# Nanobody mutations against a Prevotella SprT-like domain-containing protein

Target, a SprT-like domain-containing protein from Prevotella: MEITTAYLKEAFNKYNEEIFGDTLPMPNLRVSNAKRRLGSMSYRMQKTWRKTHRSFTITVSNYYDIPQPLIEDTLIHEMIHYEIAYKNLKDTSAHGTLFRQRMEEINRKYHRNITISKRMMDYAPRQDDPTETFLVLAIELNDGSHLLSSVARTVIANLESQMKRVSKISNYGWYVTQDPYFRNFSRVRTLRAHAVSAEEFARLTAQMTLIRDKSGWTEP

Starting nanobody, numbered sequentially along its chain: EVQLVESGGGVVQPGGSLRLSCAASGFISSRTRAYWYRQAAGIERELIAAINFGGNSNYVDSVKGRFTISRDNSENTMYLQMNSLRAEDTGLYYCARDRNYDLVLLNLANDIWGQGTLVTVSS

Every structure and binding effect described here is a computed prediction, not a measurement.

## Asp98 to Arg and Leu105 to Ser

In the binder's CDR3 loop, Asp98 forms a salt bridge with target Lys168, and Leu105 rests against target Arg192. Does this mutant improve on its parent, the best design so far?

No, predicted binding falls sharply, and no reliable pose emerges. Arg98 may repel the lysine, but either mutation could be responsible.

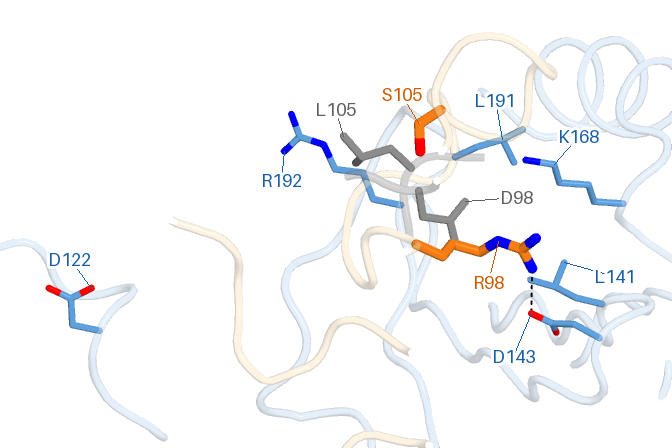
Asp98 to Arg and Leu105 to Ser, with old side chains gray, new ones orange, and target residues, including Lys168 and Arg192, blue. Only one of the repeated predictions is pictured each time, with dashes for its possible hydrogen bonds; the discussion ignores those that don't recur across predictions.

## Phe27 to Arg and Leu103 to Ser

Phe27 in CDR1 has no consistent target contact, while Leu103 in CDR3 touches target His194. Does the mutant gain or lose affinity?

It is predicted to lose a great deal, and its placement becomes uncertain. Serine may offer too little packing surface, or losing Phe27 may disturb CDR1.

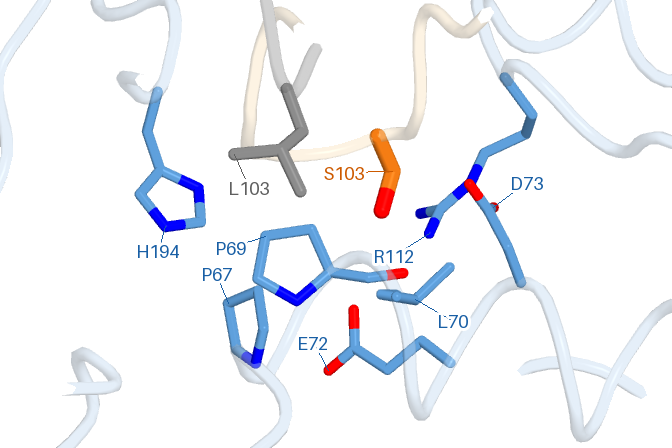
Leu103 to Ser, overlaid on the parent's pose, with target residues including Arg112 and His194.

## Tyr35 to Val

Tyr35 in CDR1 lies against target Lys168. Would you agree that valine makes a better binder?

The prediction disagrees: binding is far worse, with no dependable pose. Valine is probably too short to replace the ring against the lysine's hydrocarbon stem.

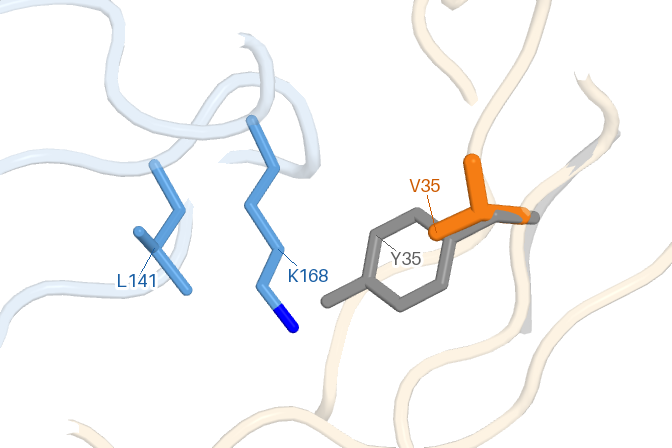
Tyr35 to Val on the parent's pose, with target Leu141 and Lys168.

## Asn100 to Pro

Asn100 in CDR3 makes no lasting contact with the target. Where does this mutant land relative to the parent?

Far below it in predicted binding, without a clear pose. Contacts do not explain this, though proline may distort the loop's backbone.

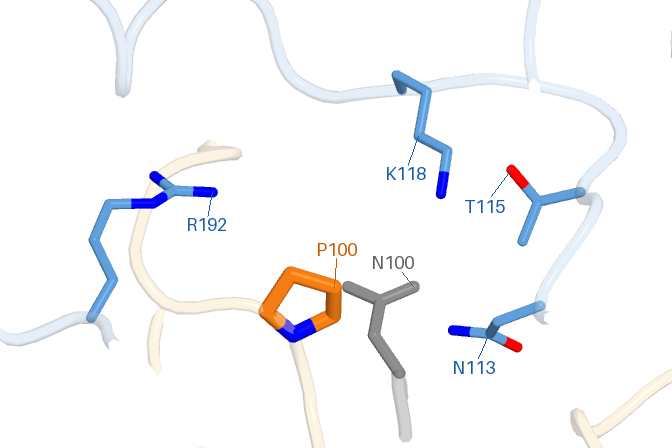
Asn100 to Pro on the parent's pose, with target residues including Lys118 and Arg192.

## Ser29 to Gln and Val104 to Glu

Ser29 in CDR1 has no regular target partner. Val104 in CDR3 touches target Leu147 and shares a backbone hydrogen bond with target Ala193. Is this mutant a gain or a loss?

Seemingly a large loss, as modelled, with the pose unresolved. Placing a charge against leucine is a plausible cause, although neither mutation is tested alone.

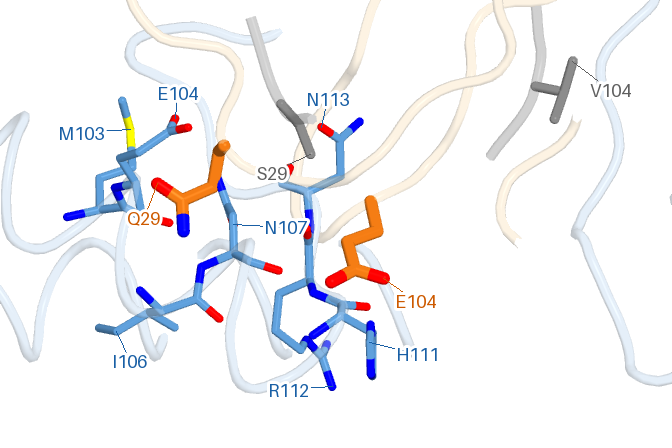
Ser29 to Gln and Val104 to Glu on the parent's pose, with target residues including Asn107 and Arg112.

## Ala50 to His

Ala50 in CDR2 sits against target Asp143. What is the net effect of histidine here?

A heavy loss in predicted binding, leaving no convincing pose. The ring probably needs more room than this spot allows.

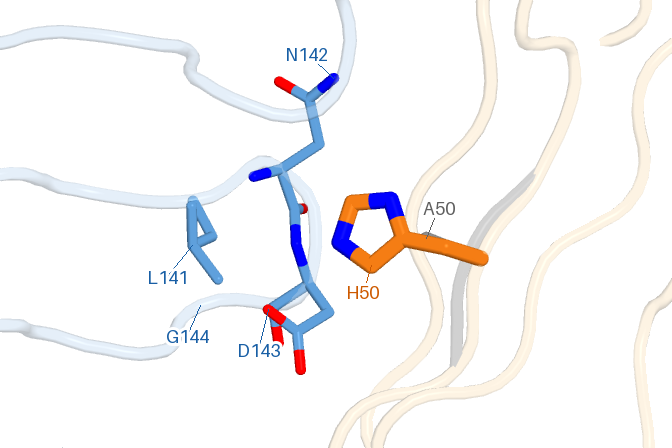
Ala50 to His on the parent's pose, with target Leu141 through Gly144.

## Leu106 to Trp

Leu106 in CDR3 nestles among target Leu147, Ile169 and Leu191, also pairing its backbone with that of Leu191. Is tryptophan an improvement?

No, it is a major predicted regression, and the binder cannot be reliably placed. This hydrophobic patch may fit leucine too closely to admit an indole ring.

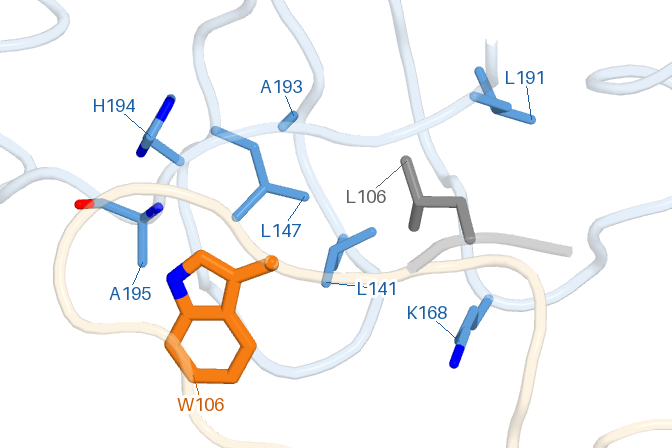
Leu106 to Trp on the parent's pose, with target residues including Leu147 and Leu191.

## Leu105 to Asp and Leu108 to Pro

These CDR3 leucines touch target Arg192 and Lys168, respectively. Does affinity rise or fall?

Predicted affinity rises greatly, and this mutant becomes the parent. The pose shifts: Asp105 lies against target Arg192, Pro108 grazes target Val166, and binder Leu106 reaches target Ile139. Binder Arg33 and Asn52 lose their packing against target Asp143, and Asn52 also loses its hydrogen bond there.

Aspartate plausibly complements the arginine's charge, and proline may stiffen the loop, but this pair cannot apportion the credit.

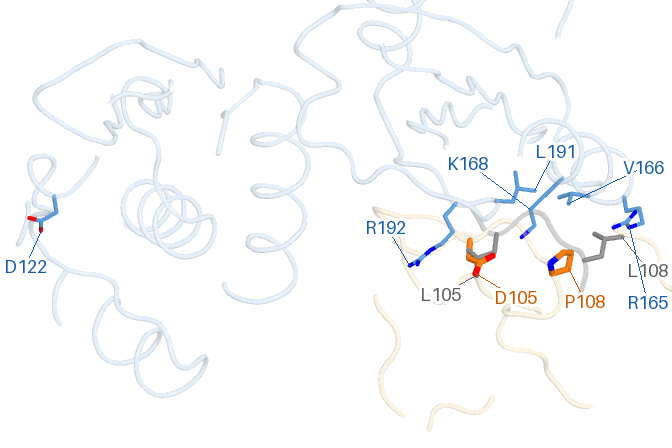
Leu105 to Asp and Leu108 to Pro, with target residues including Val166, Lys168 and Arg192.

## Leu103 to Tyr

In the new parent, binder Leu103 lies along target Arg192, Ala193 and His194. Suppose someone claims tyrosine binds better: do you agree?

The prediction agrees, and Tyr103 is carried forward. It touches the same residues, while binder Asn56 gains a hydrogen bond to the backbone of target Asp143. The broader ring may cover this target strand more fully.

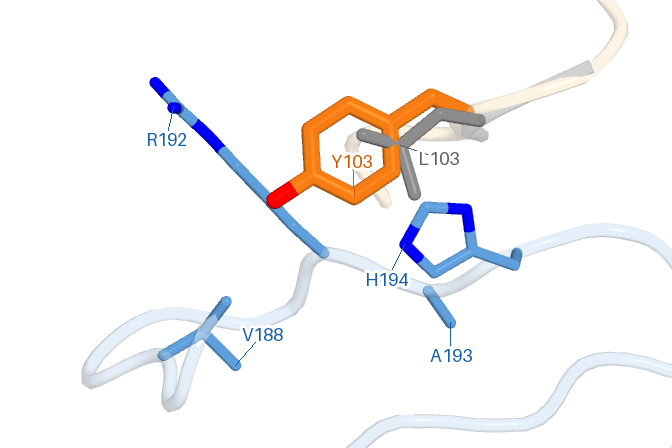
Leu103 to Tyr, with the parent overlaid on the mutant's pose, beside target Arg192, Ala193 and His194.

## Arg33 to Gln and Asp98 to Glu

Arg33 in CDR1 touches target Leu141 and forms a salt bridge with target Asp143, while binder Asp98 pairs with target Lys168. Where does this mutant stand?

Its predicted binding is far below the parent's, and its pose is uncertain. Glutamine removes a charge and glutamate lengthens a side chain, and either might spoil the fit.

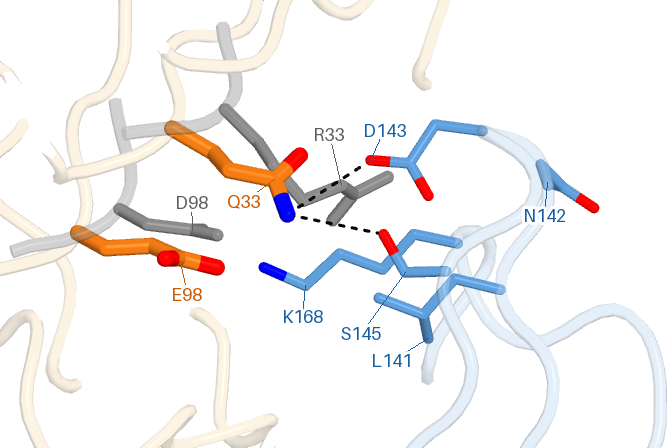
Arg33 to Gln and Asp98 to Glu, with target residues including Asp143 and Lys168.

## Asp98 to Ser

Here binder Asp98, the salt-bridge partner of target Lys168, changes alone. Would you expect a gain or a loss?

Apparently a large loss: the prediction yields no trustworthy pose. Aspartate may matter through its charge, through shaping CDR3, or both.

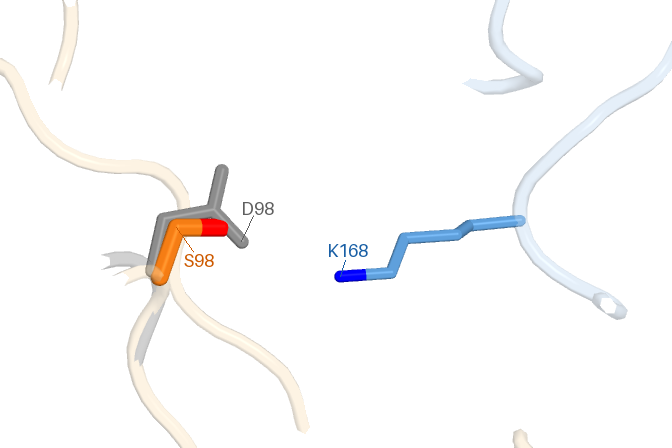
Asp98 to Ser on the parent's pose, with target Lys168.

## Arg33 to Lys

This mutation keeps the positive charge where binder Arg33 meets target Leu141 and Asp143. What is its net effect?

A steep loss in computed binding, with no settled pose. Charge alone seems insufficient, so arginine's reach and flat, hydrogen-bonding tip probably matter.

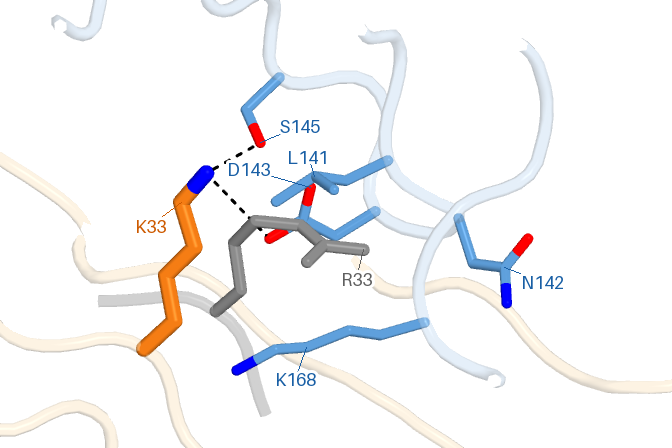
Arg33 to Lys, with target residues including Leu141, Asp143 and Ser145.

## Asn52 to Tyr and Asn56 to Tyr

In CDR2, Asn52 only brushes target Asp143, while Asn56 hydrogen-bonds to that residue's backbone. Do tyrosines improve binding?

No, predicted binding is much weaker and the placement doubtful. The rings may crowd the target loop or sacrifice the hydrogen bond, though their separate effects are unknown.

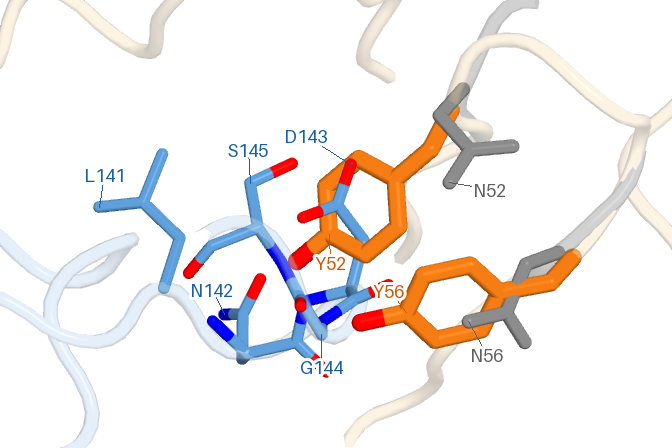
Asn52 to Tyr and Asn56 to Tyr on the parent's pose, with target Leu141 through Ser145.

## Tyr35 to Val and Asn52 to Ser

Binder Tyr35 leans on target Lys168, and binder Asn52 lightly touches target Asp143. Is affinity gained or lost?

Much is lost in the prediction, and no firm pose remains. Val35 was damaging alone in the starting design, so it may account for this too.

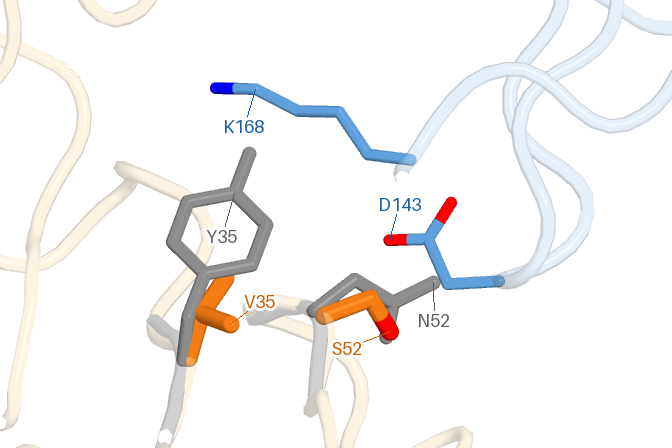
Tyr35 to Val and Asn52 to Ser on the parent's pose, with target Asp143 and Lys168.

## Asp105 to Leu

Binder Asp105 both rests against target Arg192 and, in this parent, forms a salt bridge with it. Would you agree that restoring leucine makes a better binder?

The prediction says it binds far worse. Leucine still touches the arginine but cannot pair with its charge, and binder Leu106 loses contact with target Ile139. Since Pro108 stays in place, this isolates a contribution from Asp105, probably electrostatic.

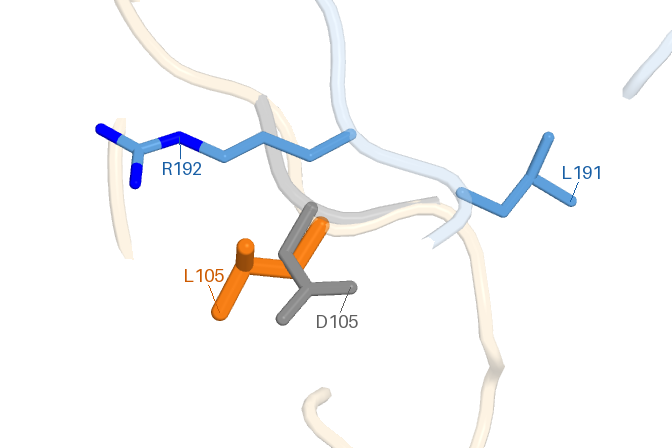
Asp105 to Leu, with the parent overlaid on the mutant's pose, beside target Leu191 and Arg192.

## Tyr35 to Trp

Binder Tyr35 presses its ring against target Lys168. Where does the tryptophan mutant land relative to the parent?

Above it in predicted binding, so Trp35 is kept. It still contacts Lys168, while binder Arg33 gains packing against target Ser145, and binder Ala50 against target Asn142 and Asp143. Binder Asn58 loses its packing against Asn142, and binder Asp98 its salt bridge to Lys168. The larger ring may improve the local fit enough to outweigh those losses.

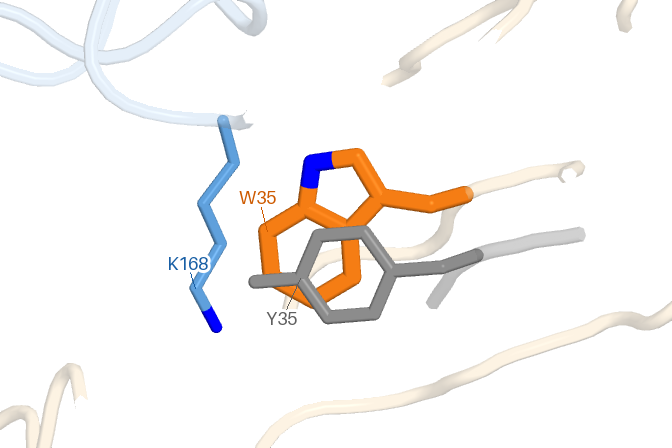
Tyr35 to Trp, with target Lys168.

## Tyr35 to Trp, Leu103 to Tyr, Leu105 to Asp and Leu108 to Pro together

The best design carries these four mutations. Its interface is modelled with confidence, and it is predicted to bind far better than the start.

Final nanobody: EVQLVESGGGVVQPGGSLRLSCAASGFISSRTRAWWYRQAAGIERELIAAINFGGNSNYVDSVKGRFTISRDNSENTMYLQMNSLRAEDTGLYYCARDRNYDYVDLNPANDIWGQGTLVTVSS

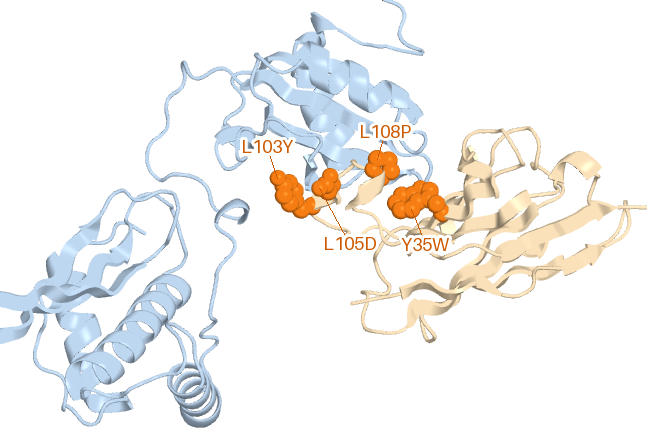
The whole final complex, with the target pale blue, the binder pale orange, and side chains that differ from the start as orange spheres.

## What this target wants from a binder

The predictions favor a CDR3 whose backbone, at Asp102, Val104 and Leu106, pairs with target Ala195, Ala193 and Leu191. Along that stretch they favor tyrosine at binder position 103, aspartate at 105 opposite target Arg192, and moderately sized hydrophobic side chains at 104 and 106 against target Leu147. Binder Pro108 touches target Val166, but its own contribution is untested.

At target Lys168, they favor a large aromatic ring at binder position 35, accompanied by framework Leu47 and a salt bridge from binder Asp111. Binder Asp98 seems worth keeping, even though its bridge is absent from the final model. Around target Asp143, they favor arginine at binder position 33, a small residue at 50, and CDR2 asparagines that hydrogen-bond to the target's backbone.

The predictions argue against shrinking binder position 35, putting lysine at 33 or serine at 98, removing the charge at 105, adding bulky rings at 50 or 106, and placing proline at 100. Glutamate at 104 and tyrosines at 52 and 56 also look unfavorable, though that evidence comes only from paired mutations.